# Designing a minibinder for an Actinomyces tetratricopeptide repeat protein

This site poses a problem of mixed chemistry. Its helices expose aromatic and aliphatic side chains right beside asparagines and charged groups, so a binder must cover greasy surface without stranding polar atoms that would otherwise bond to water. The target is a tetratricopeptide repeat protein from Actinomyces, possibly a single domain of it, and the binder is a helical protein of 85 residues.

Target sequence: MTLFEQILADRERVLGLDHPDILASRGNLAGVYLFAGRLDEAIDLLEKTLAEALRVLGSGHPDTSLFRNNLVTAYRAVGRDEDAAALLDPPSDHDDADIRTPS

Starting binder: DREELDRLIEIAMAFLENQLELLEAREDDEEAREAYRKLRELYEAAKKIRERARSSNEDSEERYRRALRTIFNKAAFLFERFQRQ

A model of the two together, with the target as the first chain:
């Protein structure tokens, strides 16, 4: 557990927070949290990682899809099935660029 | 517990599948191909645990959880080492 946290912190210090490798390391750490049963930490990390990947890489990028799938897995593990479904089936009536406040 | 084991299996399989997909997209990279082969072996081991767990009794569940933990830790370490390149 702490080894992968230390690796991420070291990479952030050396590479900067916006480096593409940081997104991959965050995704890996989130998987570690998921398997350890640290579900809230995994979700927090994946939500931030997916948001950044959408901004930097775009919704069609393979890495963005991987982070999305990991977040779906995490949501289901905590019983947040509606949130998981929303990630897999976004509203069809809106353009992808539409920014919405939660209702 | 059986529900916990099923959850761990699902998490491990999804993690491994996502990592394999990433490595497969970089097939021109010799280091990515080597990591893919090693990760593929771990994935196949996890699949065998999934199949055996479907027919297992409660006494076997802890053994399967330990095996999955070993597989997952190896996969996570392998992926981190690949990204250091």

Nothing here is measured; structures and outcomes alike come from computation. Each candidate is built on the best design so far, called the working design, and compared with it. Mutations always refer to the binder, whose first and third helices face the target.

## p.Arg7Lys, p.Leu8Tyr and p.Phe77Tyr

The first candidate scores level with the starting design. Lys7 keeps arginine's contact with target Ala77 and adds a hydrogen bond to its backbone. Tyr8 leaves target Phe35 for Gly37 and Leu39, while Tyr77, like the phenylalanine before it, only grazes target Phe4. Binder Phe15 gains contact with target Phe35, but binder Leu68 and Arg69 lose theirs, so gains and losses may cancel. The starting design remains the working design.

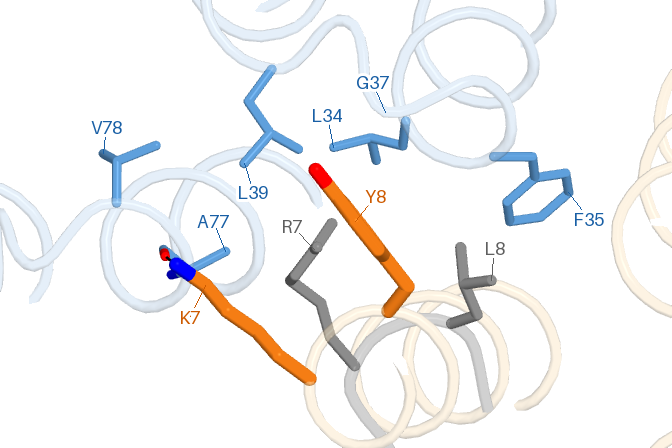
Binder p.Leu8Tyr and p.Arg7Lys near target Phe35, Gly37, Leu39 and Ala77, with old side chains gray, new ones orange and target residues blue. In every panel, a dashed line is a polar contact in that particular model; the text follows the consensus of the predictions, so the two can differ.

## p.Ile11Asn and p.Gln83Phe

This pair is predicted to bind worse. Ile11 had nestled against target Leu34, Phe35 and Thr73, a largely nonpolar patch that probably suits an amide poorly. Phe83 brings a bulky ring to where glutamine met target Ala24. The candidate yields no reliable bound structure, so either mutation could be responsible, and neither is kept.

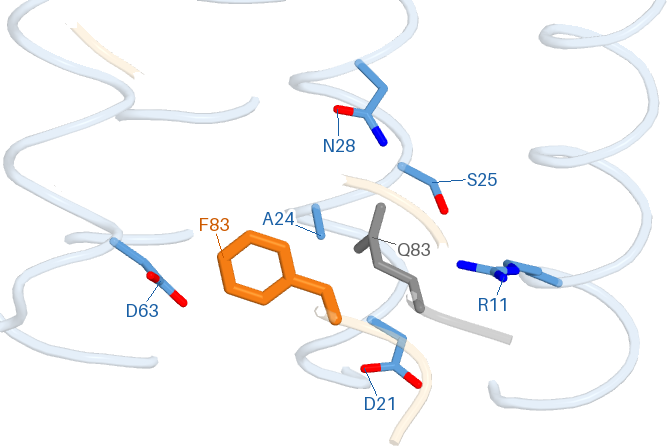
Binder p.Gln83Phe with target Asp21, Ala24 and Ser25.

## p.Asp59Pro, p.Glu80Val and p.Arg84Ser

Together these mutations are expected to hurt, and they are dropped. Glu80 had formed a salt bridge with target Arg11 and a hydrogen bond with target Asn28, which valine's side chain cannot supply. Ser84 removes a positive charge near that same arginine, apparently without compensating. Asp59 had no stable target contact, though proline could disturb its helix. The new binding geometry is uncertain.

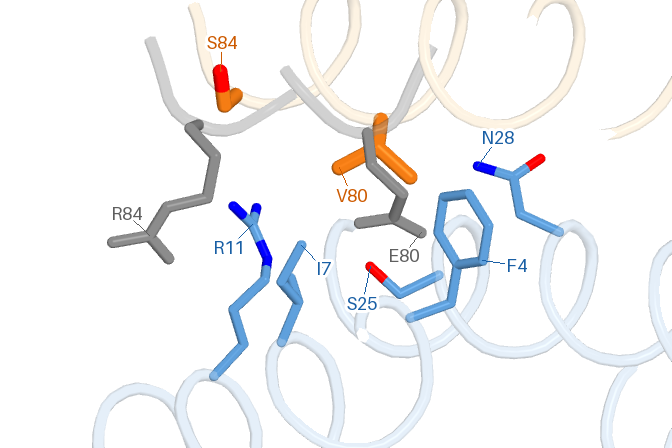
Binder p.Glu80Val and p.Arg84Ser with target Arg11, Ser25 and Asn28.

## p.Glu80Val and p.Arg84Gln

The candidate scores far below the working design and is discarded. It has no dependable docked arrangement. Glutamine also removes the like charge at binder position 84, and the helix is spared the proline, which points to the lost Glu80 carboxylate as a shared cause. The contacts do not explain why this drop is larger.

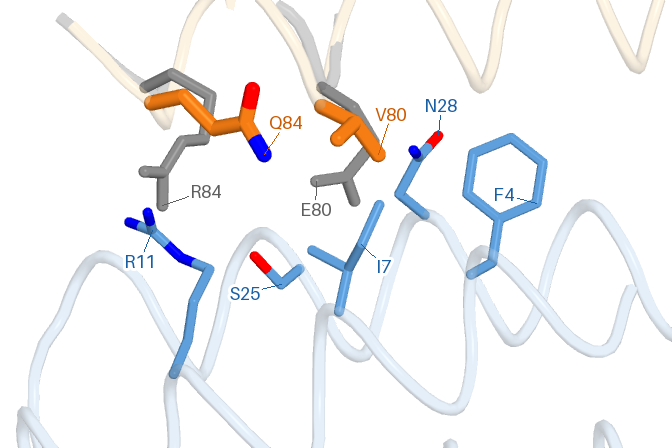
Binder p.Glu80Val and p.Arg84Gln beside target Ile7, Arg11 and Asn28.

## p.Arg7Lys, p.Ile11Trp and p.Phe79Trp

This combination underperforms in silico and is set aside. Lys7 appeared earlier in a neutral candidate, so suspicion falls on the tryptophans. One may overfill the space Ile11 occupied against target Leu34, Phe35 and Thr73; the other enlarges a residue that only brushed target Ala24 and Asn28. Without a trustworthy complex, crowding remains an inference.

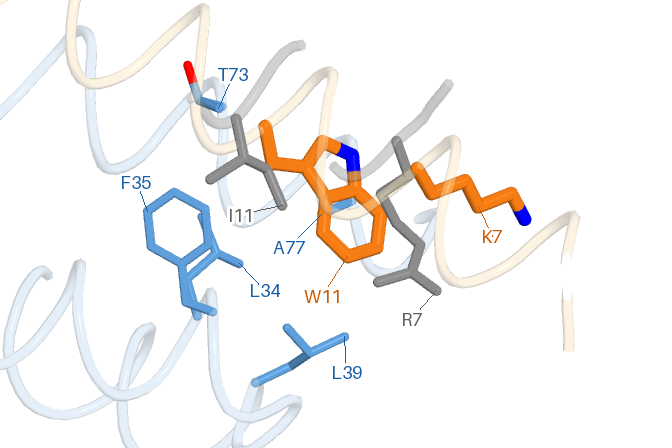
Binder p.Ile11Trp and p.Arg7Lys with target Leu34, Phe35, Thr73 and Ala77.

## p.Arg7Leu, p.Ile11Val and p.Glu80Gln

These mutations are computed to be strongly unfavorable and are not retained. Glutamine preserves the shape of Glu80 but lacks the charge that paired with target Arg11. Valine shortens the side chain lying on target Leu34 and Phe35, and leucine replaces the arginine resting on target Ala77. No convincing placement emerges, and the three effects cannot be separated.

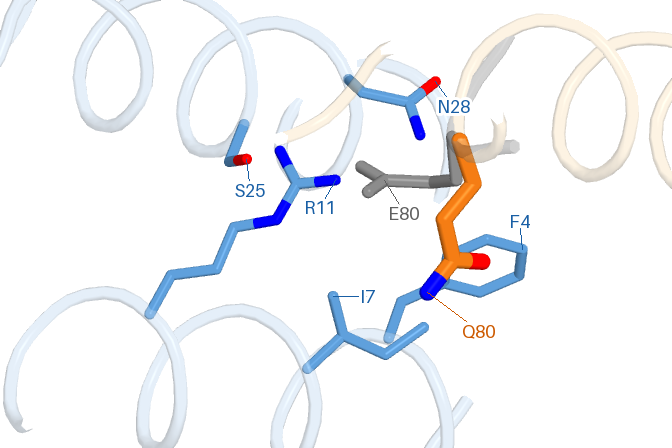
Binder p.Glu80Gln, overlaid on the working design's pose, with target Arg11, Ser25 and Asn28.

## p.Leu22Asp, p.Arg69Tyr and p.Phe72Val

Predicted binding is essentially unchanged, and the working design stays. Tyr69 and Val72 both still touch target Phe35, although valine no longer reaches target Gly31 and Val32. Asp22 puts a negative charge near target Asp63, which leucine had only skimmed, while binder Arg26 gains a salt bridge to that aspartate. The attraction may offset the repulsion.

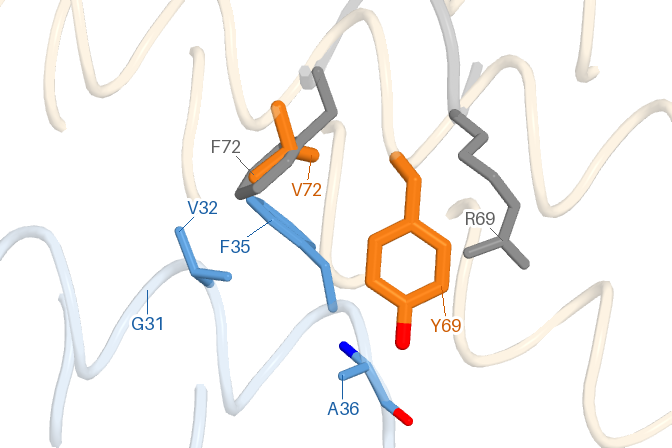
Binder p.Phe72Val and p.Arg69Tyr with target Gly31, Val32 and Phe35.

## p.Leu8His, p.Ala14Ile and p.Ala76Lys

This candidate is predicted to bind much worse and goes no further. Ala76 had sat against target Phe4, its backbone hydrogen bonded to target Asn28, so a long, charged lysine may be hard to accommodate. Histidine also replaces the leucine on target Phe35, and isoleucine adds bulk near target Thr73. The model cannot place this binder reliably, leaving the cause open.

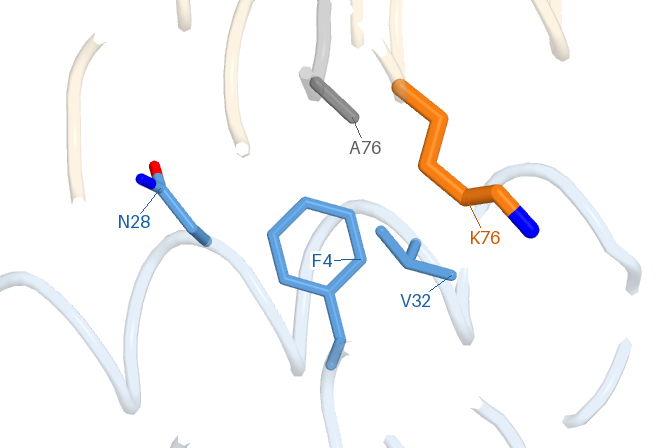
Binder p.Ala76Lys with target Phe4, Asn28 and Val32.

## p.Asn18Gln, p.Phe72Leu and p.Glu80Arg

The trio is expected to hurt severely and is rejected. Arg80 reverses the charge facing target Arg11, plausibly turning attraction into repulsion. Gln18 lengthens the amide that bonded to target Asn70, and Leu72 removes the ring lying across target Gly31, Val32 and Phe35. No bound geometry is secure, but the earlier tolerance of Val72 makes leucine a weaker suspect.

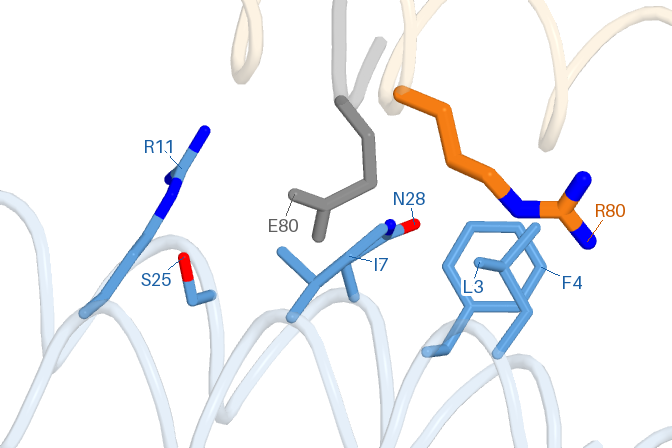
Binder p.Glu80Arg, superposed on the working design's pose, with target Ile7, Arg11 and Asn28.

## p.Asn73Ala and p.Gln83Asn

These mutations are computed to be about neutral and are not carried forward. Ala73 just brushes target Phe4, where asparagine had no lasting contact. The shorter amide of Asn83 exchanges contact with target Ala24 for a hydrogen bond to target Ser25. A bond at the rim competes with water, which may explain why it adds little.

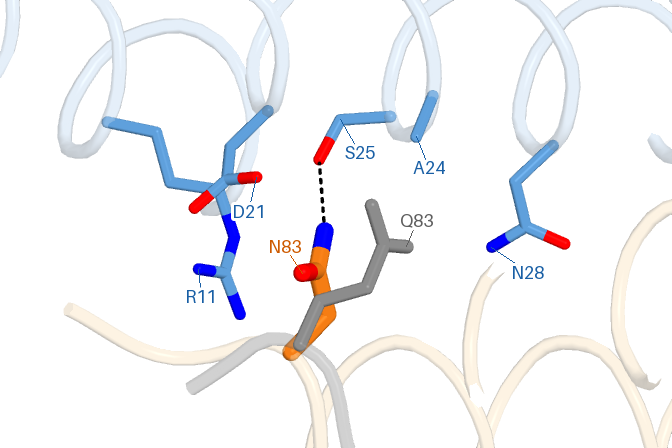
Binder p.Gln83Asn with target Ala24, Ser25 and Asn28.

## p.Arg69Ile, p.Ala76Val, p.Gln83Asn and p.Arg84Asn

The set scores below the working design, which stands. Ile69 shortens a side chain that lay on target Phe35, Val76 adds bulk beside target Phe4, and Asn84 removes the like charge near target Arg11. Asn83, beside target Ala24 before its mutation, has just been tolerated in another pairing. With the complex unresolved, no single cause stands out.

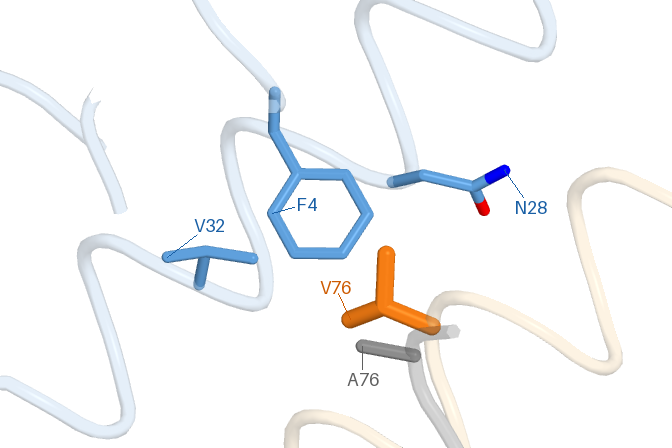
Binder p.Ala76Val with target Phe4, Asn28 and Val32.

## p.Leu68Asp, p.Glu80Ala and p.Gln83His

In silico, this candidate underperforms by a wide margin and is abandoned. Asp68 puts a carboxylate where leucine covered target Phe35, Ala80 removes the partner of target Arg11, and His83 alters the residue beside target Ala24. No credible complex results. Every candidate that replaces Glu80 has now scored lower, though each also carries other mutations.

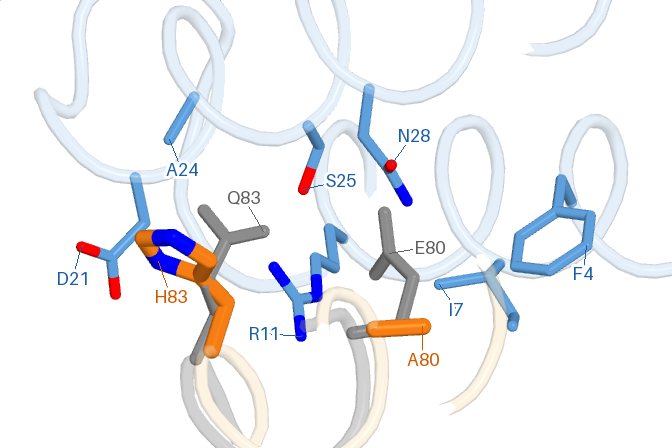
Binder p.Glu80Ala and p.Gln83His, laid onto the working design's pose, with target Arg11, Ala24 and Asn28.

## p.Leu8Lys and p.Leu22Asn

The pair is predicted to bind far better and becomes the working design. Lys8 keeps leucine's contact with target Phe35 and adds a hydrogen bond to its backbone, as suits a long carbon chain with a polar tip. Where Leu22 only skimmed the surface, Asn22 settles against target Pro62 and Leu66 and hydrogen bonds to target Asp63 and the Pro62 backbone. Unlike the aspartate tried earlier, its neutral amide can donate bonds to that acid.

Along the same helix, binder Ala14 and Ala25 gain contact with target Thr73 and Pro62, respectively, and binder Asn18 leaves target Leu66 and bonds to the backbone of target Asn69. The helix seems better seated, with the credit belonging to the pair.

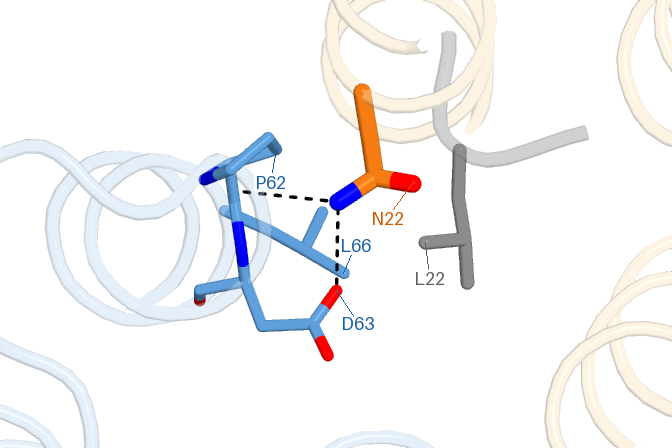
Binder p.Leu22Asn with target Pro62, Asp63 and Leu66.

## p.Phe15Asn, p.Gln19Ala and p.Arg69Met

Against the new working design, these mutations are computed to be highly unfavorable and are dropped. Phe15 had covered target Gly31 and Asn70. Glycine leaves a flat opening on a helix that a ring can fill and asparagine probably cannot. Ala19 also trims a residue lightly touching target Asn28 and Leu66, and Met69 replaces the arginine on target Phe35. Where this binder would sit is unclear.

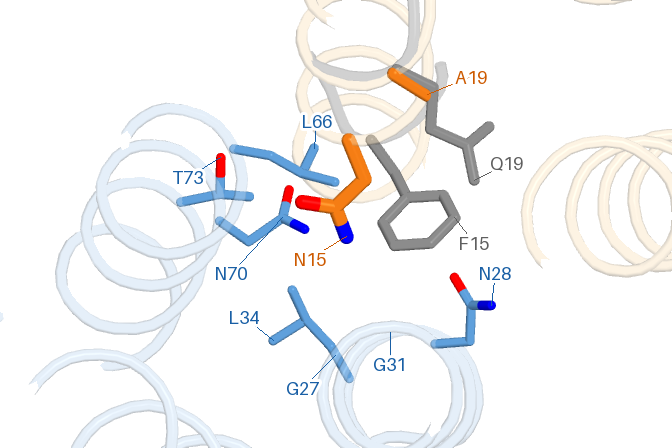
Binder p.Phe15Asn and p.Gln19Ala, overlaid on the working design's pose, with target Gly31, Leu66 and Asn70.

## p.Phe15Ser and p.Asn22Phe

Predicted binding is worse with this pair, so it is not kept. Ser15 loses the ring's contacts with target Gly31 and Asn70 and finds no stable replacement. Phe22 lies against target Pro62, Asp63 and Leu66 but gives up asparagine's hydrogen bonds. Each position seems to receive the chemistry that suits the other, although their costs cannot be separated.

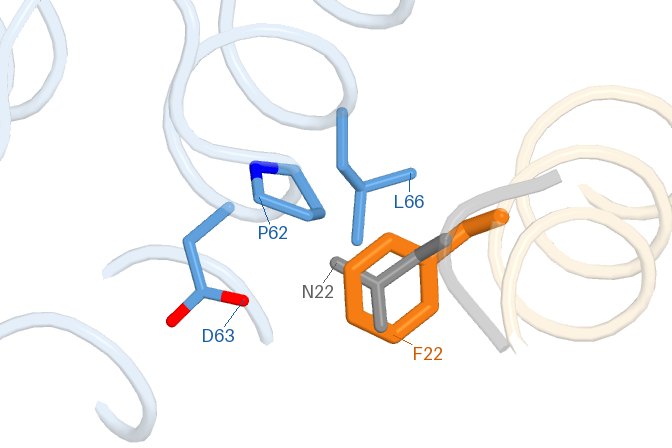
Binder p.Asn22Phe with target Pro62, Asp63 and Leu66.

## p.Ala14Asn, p.Asn18Gln, p.Ala76Trp and p.Phe77Met

This candidate scores far below the working design and is discarded. Asn14 and Trp76 enlarge alanines that sat against target Thr73 and Phe4, respectively. Gln18 may overshoot the bonds to target Asn69 and Asn70, and Met77 removes the ring touching target Leu3. Crowding is plausible, but there is no reliable structure to confirm it.

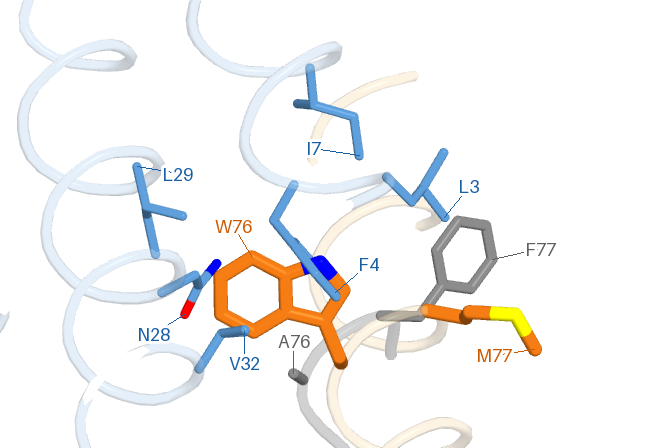
Binder p.Ala76Trp and p.Phe77Met, superposed on the working design's pose, with target Leu3, Phe4, Asn28 and Val32.

## p.Arg7Gln, p.Phe15Trp and p.Arg26Lys

Together they are expected to help, and all three enter the working design. Gln7 hydrogen bonds to the backbone of target Ala77, where arginine no longer held a stable contact. Trp15 keeps a ring over target Gly31, though it loses target Asn70, and Lys26 preserves the salt bridge with target Asp63. Binder Lys8 stops packing against target Phe35. The new bond or the broader ring could account for the gain.

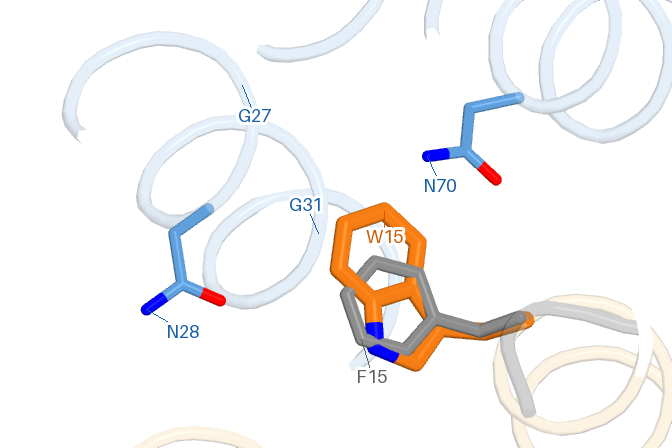
Binder p.Phe15Trp with target Gly27, Gly31 and Asn70.

## p.Glu31Ala, p.Ala76Val, p.Phe79Thr and p.Gln83Asn

This set outperforms the working design in silico and replaces it. Val76 loses alanine's backbone bond to target Asn28 but fits against target Phe4, Asn28 and Val32. Thr79 trades phenylalanine's contact with target Leu66 for a hydrogen bond to target Asn28. Asn83 stays on target Ala24, and position 31 has no stable contact before or after. Binder Lys8 regains target Phe35, while binder Phe72 loses target Val32.

Val76 and Asn83 also appeared together in a lower-scoring candidate, so their value probably depends on context. Here, Thr79 may make up for the lost bond.

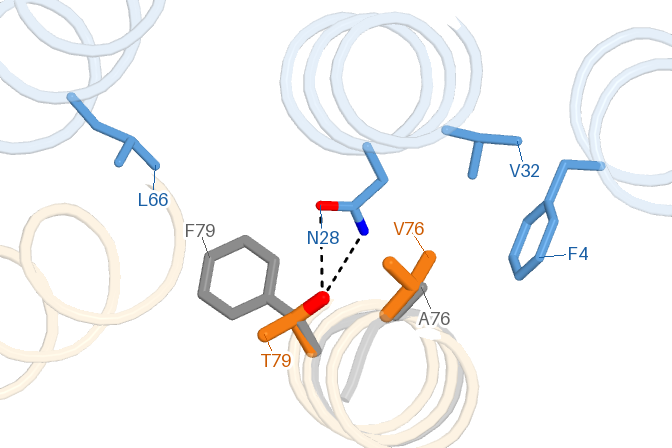
Binder p.Ala76Val and p.Phe79Thr with target Phe4, Asn28, Val32 and Leu66.

## p.Leu16Ile and p.Asp29Leu

The pair makes no appreciable predicted difference and is not adopted. Neither position, in the first helix and a loop respectively, holds a stable target contact before or after. Binder Glu80 loses its contact with target Ile7 and its salt bridge to target Arg11. The contacts do not explain why this costs nothing, a caution against crediting Glu80's role to that bridge alone.

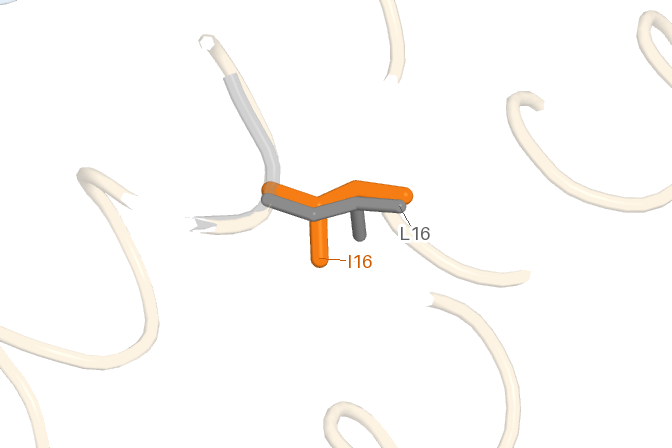
Binder p.Leu16Ile, with no target residue close enough to be drawn.

## What this target wants from a binder

The best design carries p.Arg7Gln, p.Leu8Lys, p.Phe15Trp, p.Leu22Asn, p.Arg26Lys, p.Glu31Ala, p.Ala76Val, p.Phe79Thr and p.Gln83Asn. It is predicted to bind far better than the start, with a confidently modelled interface.

Final binder: DREELDQKIEIAMAWLENQLENLEAKEDDEAAREAYRKLRELYEAAKKIRERARSSNEDSEERYRRALRTIFNKAVFLTERFNRQ

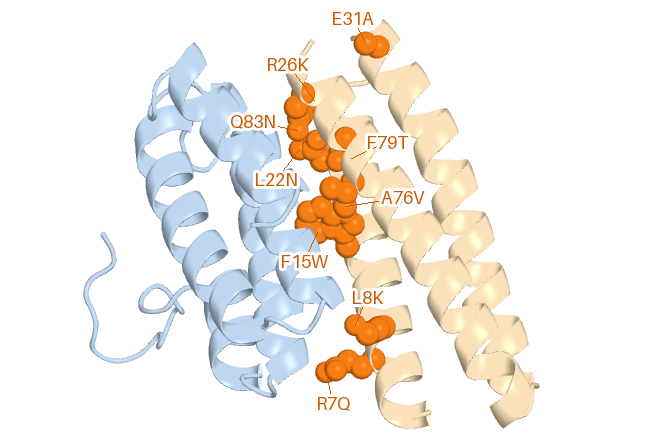
The whole final complex, with the target pale blue, the binder pale orange and side chains that differ from the start as orange spheres.

The predictions favor nonpolar cover for the target's Gly31, Leu34 and Phe35. Binder Ile11, Ala12, Leu68 and Phe72 supply it, along with the carbon chains of Lys8 and Arg69 and an aromatic ring at position 15. Near target Phe4, they favor a compact alanine or valine at binder position 76, beside Phe77.

Around that core, they favor matched polar groups: binder Gln7 and Lys8 for exposed target backbone, Asn18 for target Asn69 and Asn70, Asn22 and a positive residue at 26 for target Asp63, Thr79 for target Asn28, and Glu80 for target Arg11, Ser25 and Asn28.

They argue against replacing binder Glu80 or Ile11, lengthening Asn18, putting a small polar residue at 15, or placing lysine or tryptophan at 76. All of these preferences come from mutations made in groups, so the case for any single residue remains an inference.